Designing a nanobody against a bacterial recombinase domain

The target, a bacterial protein containing a resolvase/invertase-type recombinase catalytic domain: MAAERAALFLATRLPTDPKEAKRRPHPESELADQEARLRELAARECYHVTRVFSEILPEFPEQRPGLKALRTAMWLREIDVILVPSPECLYRDPERLKAFLIEARTLGERVEFLEVPPLYAWVVKEYGWPREWSR

The starting binder, a 118-residue nanobody: EVQLVESGGRLVRTGGSLRLSCAASGSTVNDLAIGWFRQAPGKEREVVALILPNGSYTWHADFVKGRFTISRDNAKNTVYLQMNSLKPEDTAVYYCAARGPGSRGIYWGQGTQVTVSS

Here is the predicted structure of the unmutated complex.
């Protein structure tokens, strides 16, 4: 049996004002919830989770060390599938998301999301990896 | 089998420019995903820039901030990394790597040393 190796990519943003900060869970709690939900998906799909990448981002991040590490793992063939809670964890800009999905597809890496908000639906449909290809 | 040979690494002063070359054999570079990576002493290898097959896309890491440009010359079967405004923190061994779409293999060059002095 050759279980596919999965990476989890988690990301949340710091609140931008005090009222939001009081209403939202701590960023660490949000990441923990994302990880738990992705591990449930991995278990259902019989994926072997071998890497976890996470980021807590300011509103306008200048550096993405977690994404850089993920790209390196993709190129080194350390993983077969990337599990992400939703597309904006990777990029909020649809053009950057599109470019990332093209990169992953070119390298033979599947990207799977728990949820795809309507803003990103067309990009994921057009440039994502169809599930029927992963059988 | 794809073979990659890097060249062009040398000592340069801060603010200088340098072009690295990655010459390929065994396959056409236009059919490959090619990346430049670097590894500084005591650090992990990190991706610097990528170029996808058929000229469809290039990507550059944020830390190079438009100072580095990856490009491909199909006639010479070579991928380049143009490095401008060099800083001491760019000092590293630079490697090129190649993958075909859905390829089982990754091919590495031997590395070329870039040293940027103050």
């Amino acid at each position: 049996m050759a279980a596919e190796r999965a990476a989890l990519f988690l990301a949340t943003r710091l609140p931008t004002d005090p009222k939001e900060a009081k209403r939202r869970p701590h960023p660490e709690s949000e990441l923990a919830d994302q990880e738990a939900r992705l591990r449930e998906l991995a278990a259902r799909e019989c994926y072997h989770v071998t890497r976890v990448f996470s980021e807590i981002l300011p509103e306008f991040p200048e550096q993405r060390p977690g994404l850089k590490a993920l790209r390196t793992a993709m190129w080194l063939r350390e993983i077969d599938v990337i599990l992400v809670p939703s597309p904006e964890c990777l990029y909020r800009d649809p053009e950057r998301l599109k470019a990332f999905l093209i990169e992953a597809r070119t390298l033979g890496e599947r990207v799977e999301f728990l949820e795809v908000p309507p803003l990103y639906a067309w990009v994921v449909k057009e440039y994502g990896w169809p599930r029927e290809w992963s059988r | 089998e794809v073979q990659l040979v890097e060249s062009g690494g040398r000592l340069v002063r801060t603010g200088g420019s340098l072009r690295l070359s990655c010459a390929a054999s065994g396959s056409t570079v236009n059919d490959l995903a090619i990346g430049w990576f670097r590894q500084a002493p005591g650090k992990e290898r990190e991706v610097v820039a990528l170029i996808l097959p058929n000229g469809s896309y290039t990507w550059h890491a944020d830390f190079v901030k438009g100072r580095f440009t990856i490009s491909r010359d199909n006639a010479k079967n070579t991928v380049y990394l143009q490095m401008n405004s060099l800083k001491p923190e760019d000092t590293a061994v630079y490697y090129c790597a190649a993958r075909g779409p859905g390829s089982r293999g990754i091919y590495w060059g031997q590395g070329t040393q870039v040293t940027v002095s103050s």

The site is largely helical. Target Trp75 meets binder Ala33, Phe37, Leu50 and Ile106, target Lys68 forms a salt bridge with binder Glu46, and the binder's CDR2 and CDR3 loops lie beside target Thr106. Numbering runs sequentially along each chain, without an antibody scheme. None of these binders has been made or assayed; structures and outcomes alike are predictions. Each candidate is built from, and compared with, the best design so far, called the incumbent.

The first candidate is Tyr57Asn/Arg99Tyr/Gly102Asn. Binder Tyr57 rests on target Ala99, and Gly102 grazes target Thr106. Binder Arg99, in CDR3, lies against target Trp75 and Arg77 and hydrogen-bonds to the target backbone at Met74 and Leu107. Predicted binding is weaker. The complex cannot be modelled reliably, and no single substitution can be blamed.

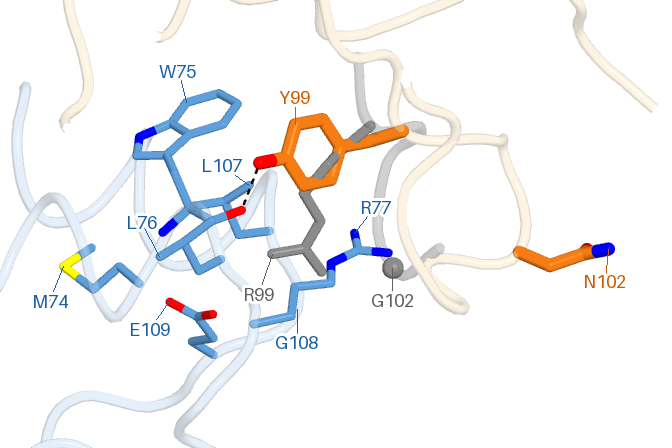
Arg99Tyr and Gly102Asn near target Trp75, Arg77 and Leu107, with old side chains gray, new ones orange and target residues blue. Each close-up shows one of several predicted models, with close polar atoms joined by dashes; the text counts only contacts that most of the models share.

Ile34Leu/Pro101Gly changes a CDR1 residue that brushes target Trp75 and a CDR3 residue that brushes target Thr106. The modelled interaction is essentially unchanged, so the starting design stays. Both new residues remain marginal to the interface, which may be why little happens.

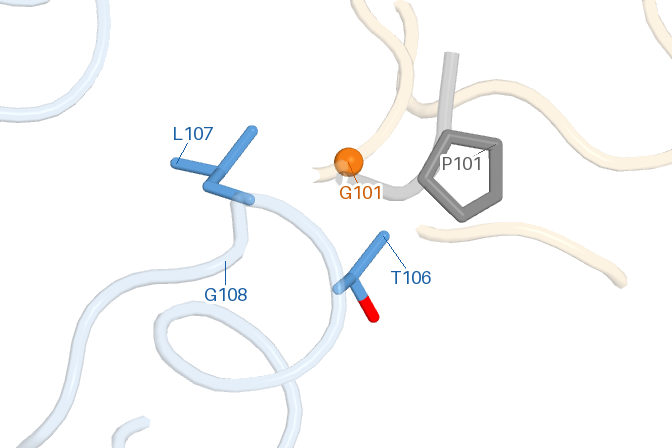
Pro101Gly beside target Thr106, Leu107 and Gly108.

Leu52Tyr/Arg99Met replaces the CDR2 leucine lying against target Ile102, Glu103 and Thr106, along with the hydrogen-bonding arginine. Predicted binding is much weaker. There is no dependable structure to show which substitution does the damage.

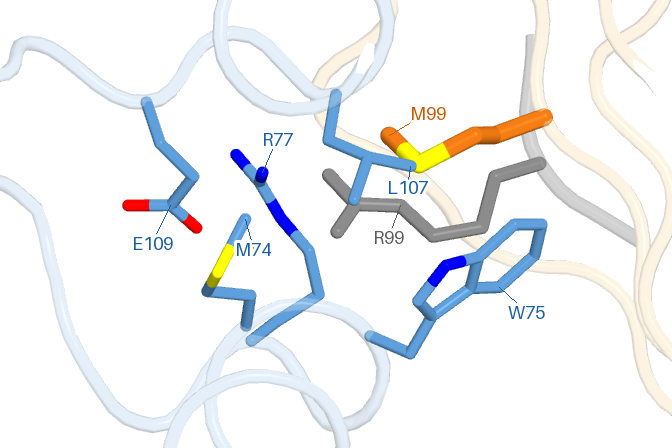
Arg99Met near target Met74, Trp75, Arg77 and Leu107.

In Ala33Trp/Tyr57Leu, the outgoing CDR1 alanine touches target Trp75 and the CDR2 tyrosine touches target Ala99. The modelled interaction gets far weaker, and the binder's placement becomes uncertain. A bulky indole may not fit where a methyl group sat, although the lost tyrosine could also matter.

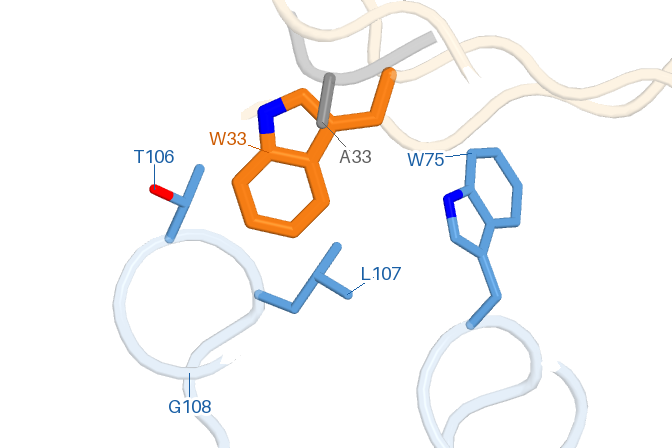
Ala33Trp near target Trp75, Thr106 and Leu107.

Trp59Lys acts alone on a CDR2 residue that leans against target Arg71. Predicted binding becomes much weaker, with no trustworthy arrangement of the chains. Aromatic rings pair well with arginine, so the likely cost is exchanging that surface for a repelling positive charge.

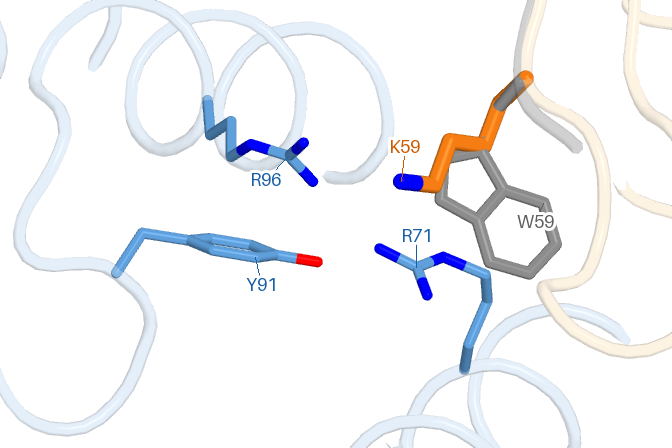
Trp59Lys near target Arg71, Tyr91 and Arg96.

Pro101Thr alters the proline at the edge of target Thr106. Predicted binding holds about level, and the substitution is not kept. Threonine makes the same faint contact, suggesting that proline's rigidity is not essential here.

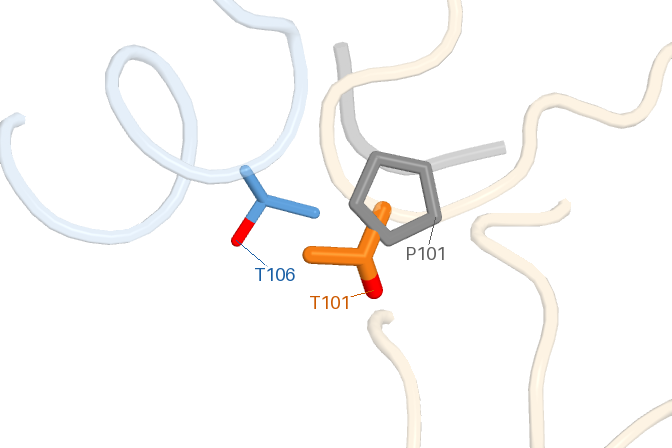
Pro101Thr beside target Thr106.

Gly35Asp/Arg104Lys changes a CDR1 glycine just touching target Trp75 and a CDR3 arginine whose backbone hydrogen-bonds to target Arg77. The result is a far weaker modelled interaction, without a reliable structure. Burying a carboxylate beside the tryptophan would plausibly be costly, but the two effects are not separated.

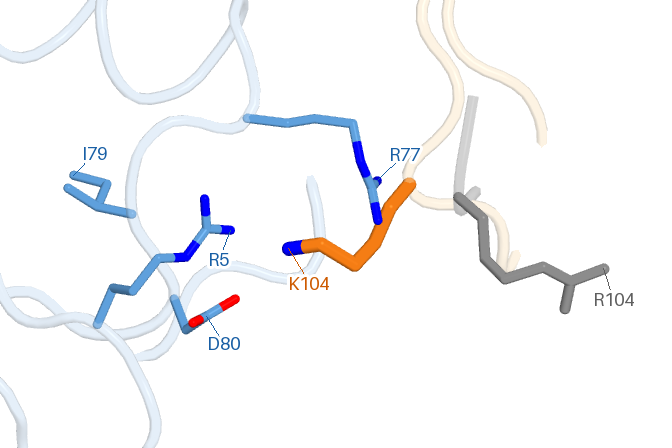
Arg104Lys, laid onto the earlier design's pose, near target Arg5, Arg77, Ile79 and Asp80.

Gly100Arg/Gly102Met gives side chains to two CDR3 glycines that skim target Thr106. Predicted binding is stronger, and this becomes the incumbent. Binder Arg100 still makes little contact, whereas Met102 nestles against target Arg105, Gly108 and Trp129 and forms a backbone-to-backbone hydrogen bond with target Thr106. The flexible, nonpolar methionine seems to cover unused surface, though replacing either glycine could also steady the loop.

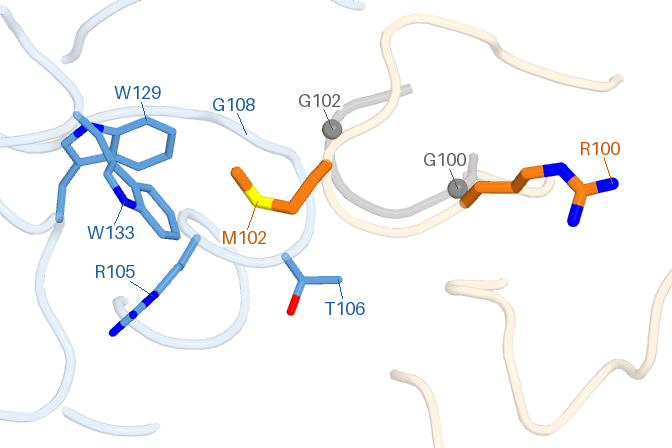
Gly100Arg/Gly102Met near target Arg105, Thr106, Trp129 and Trp133.

Next comes Asn54Arg/Pro101Tyr/Gly105Thr. Binder Asn54 and Gly105 have no lasting target contact, while Pro101 now rests on target Thr106. The modelled interaction gets stronger, and all three substitutions are carried forward. Binder Tyr101 spans target Arg105 and Thr106, Arg54 remains free, and Thr105 brushes target Arg77, against which binder Arg104 now settles. Broader CDR3 contact is a plausible cause, but the credit belongs to the set.

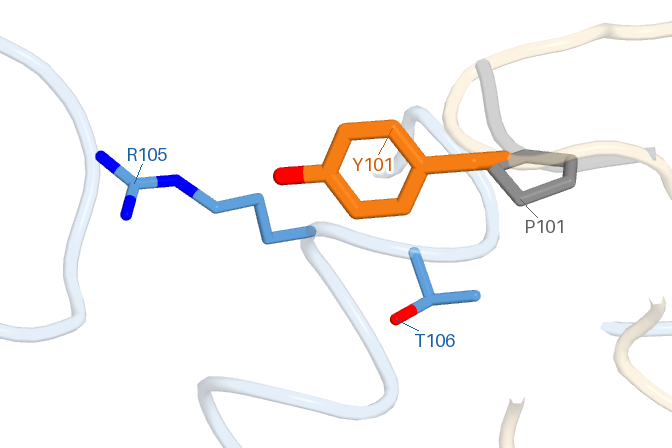
Pro101Tyr beside target Arg105 and Thr106.

Trp59Phe changes the ring that now touches both target Lys68 and Arg71. Predicted binding is weaker. Phenylalanine keeps only the arginine contact, and binder Val47 loses its packing against target Thr72. Aromatic character alone appears insufficient without the breadth of tryptophan.

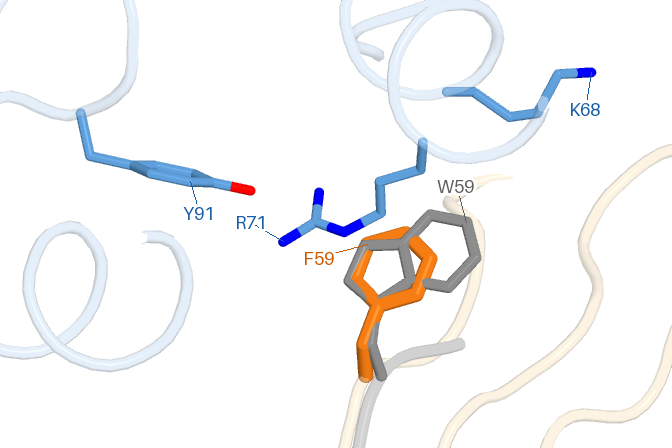
Trp59Phe near target Lys68, Arg71 and Tyr91.

Tyr101Thr/Met102Tyr replaces the tyrosine on target Arg105 and Thr106 and the methionine on target Trp129. The modelled interaction gets much weaker. Binder Thr101 only grazes target Thr106, while Tyr102 preserves the backbone hydrogen bond and the tryptophan contact. The visible loss is at position 101, but it need not be the whole cost.

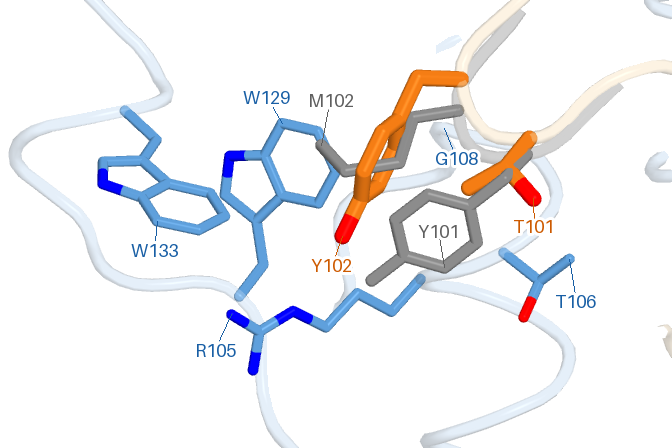
Tyr101Thr/Met102Tyr near target Arg105, Thr106 and Trp129.

Tyr101Thr alone takes the same ring away from target Arg105 and Thr106. Predicted binding is weaker, though less so than with the pair. Threonine again retains just a light touch on target Thr106. The comparison suggests that Met102Tyr carries its own penalty, which the contacts do not explain.

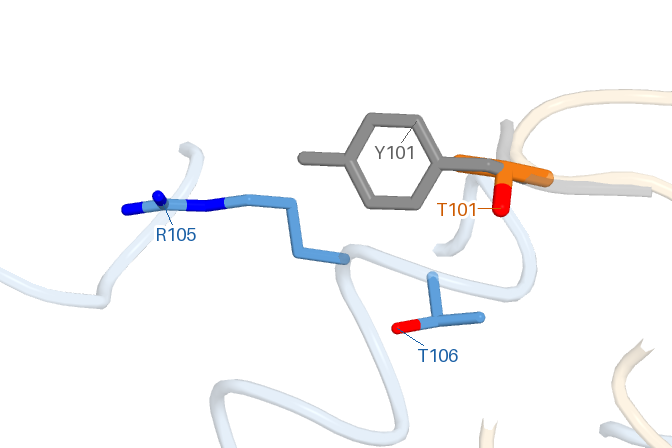
Tyr101Thr beside target Arg105 and Thr106.

Arg99Lys keeps the charge of a residue that now hydrogen-bonds to the target backbone at Met74, Trp75 and Leu107, close to positive target Arg77. Predicted binding is far weaker. Lysine still touches target Trp75 and Leu107 but hydrogen-bonds only to the latter. It probably pays for bringing a charge into the interface with less bonding in return.

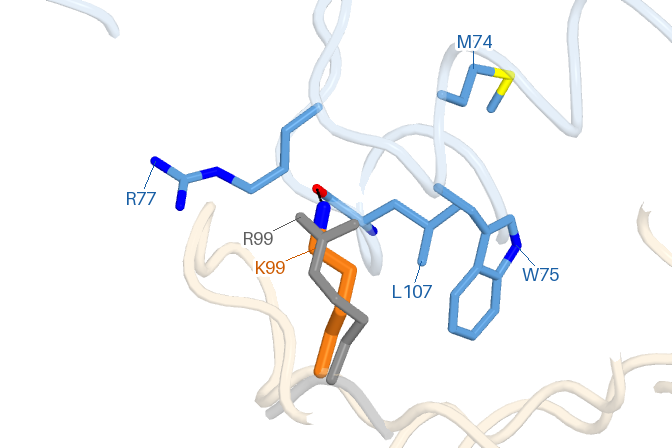
Arg99Lys among target Met74, Trp75, Arg77 and Leu107.

Pro53Thr/Arg99Trp replaces that same arginine and a CDR2 proline resting on target Thr106. The modelled interaction gets much weaker, and no credible complex emerges. Crowding by tryptophan or a change in CDR2 shape could be responsible.

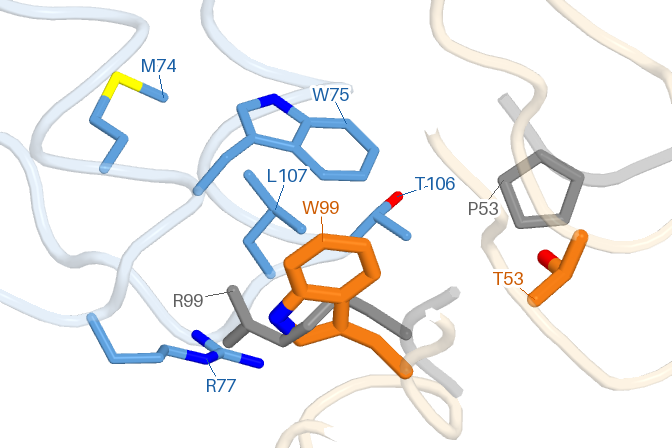
Pro53Thr/Arg99Trp near target Trp75, Arg77, Thr106 and Leu107.

In Tyr57Phe/Arg104Ile/Ile106Val, the outgoing tyrosine touches target Ala99 and Ile102, the arginine forms a salt bridge with target Asp80, and the isoleucine meets target Leu76 and Arg77. Predicted binding comes out weaker. The salt bridge disappears, as do the backbone hydrogen bond to target Arg77 and these residues' contacts with target Ile102 and Leu76. Any of those losses might contribute.

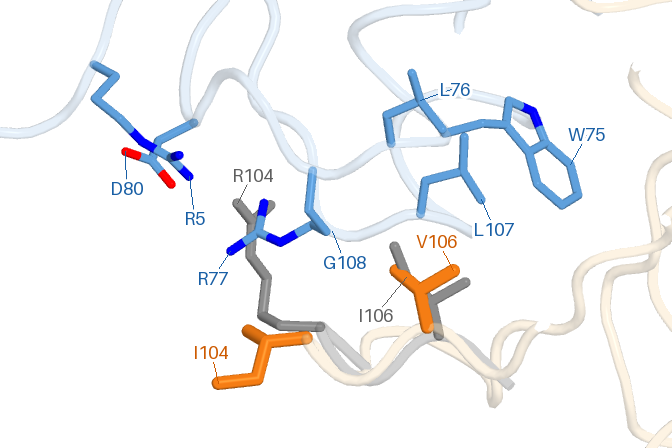
Arg104Ile and Ile106Val near target Leu76, Arg77 and Asp80.

Arg99Ala shortens the arginine that bonds to the target backbone and lies against target Trp75, Arg77 and Leu107. The modelled interaction gets stronger, making this the incumbent. The alanine makes only light contact, but binder Ala97 now meets target Trp75, binder Leu52 reaches target Ala99, and binder Tyr101 hydrogen-bonds to target Arg105. Arginine's hydrogen bonds may have only partly repaid the cost of its bulk and its charge near target Arg77. On that reading, lysine keeps the cost with less repayment, while alanine avoids it.

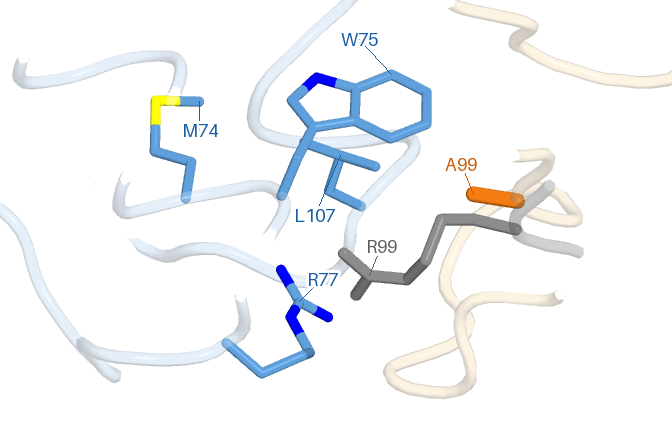
Arg99Ala among target Met74, Trp75, Arg77 and Leu107.

Tyr101Asp exchanges the ring contacting target Arg105 and Thr106 for a short acid. Predicted binding is about the same, and the incumbent stays. Aspartate merely brushes target Thr106 and forms no salt bridge. Binder Pro53 and Ser103 lose contacts with that threonine, while binder Ala33 gains one and binder Ala99 settles against target Trp75 and Leu107. This repacking, or general attraction to a positive neighbourhood, may offset the missing ring in a way that Tyr101Thr did not.

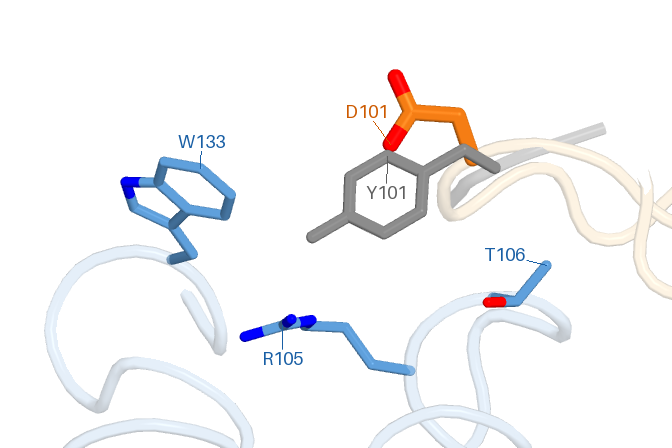
Tyr101Asp near target Arg105, Thr106 and Trp133.

The best design overall is the Arg99Ala candidate, which carries Asn54Arg/Arg99Ala/Gly100Arg/Pro101Tyr/Gly102Met/Gly105Thr. Its predicted binding is much stronger than the starting design's, and its interface is modelled with confidence.

Its sequence: EVQLVESGGRLVRTGGSLRLSCAASGSTVNDLAIGWFRQAPGKEREVVALILPRGSYTWHADFVKGRFTISRDNAKNTVYLQMNSLKPEDTAVYYCAAARYMSRTIYWGQGTQVTVSS

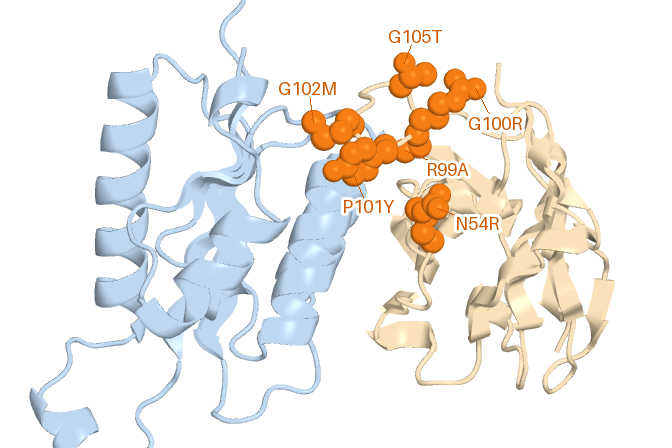
The whole final complex, with the target pale blue, the binder pale orange and side chains that differ from the start as orange spheres.

For this target, the predictions favor a nonpolar cradle around target Trp75, built from binder Ala33, Phe37, Leu50, Ala97 and Ile106. They favor tryptophan over phenylalanine or lysine at binder position 59, facing target Lys68 and Arg71, and small, neutral alanine over arginine or lysine at binder position 99. These two preferences rest on single substitutions and are the clearest.

Along the binder's CDR3, they favor methionine at 102, reaching target Trp129 and Trp133, and tyrosine or aspartate rather than threonine at 101. They also support keeping binder Arg104, which ends up salt-bridged to target Asp80 and Glu109, and the CDR2 contacts of Leu52, Pro53 and Tyr57, though these were changed only in combinations. With the same caution, they argue against added bulk or charge beside target Trp75, at binder positions 33 and 35, and against large replacements at binder position 99.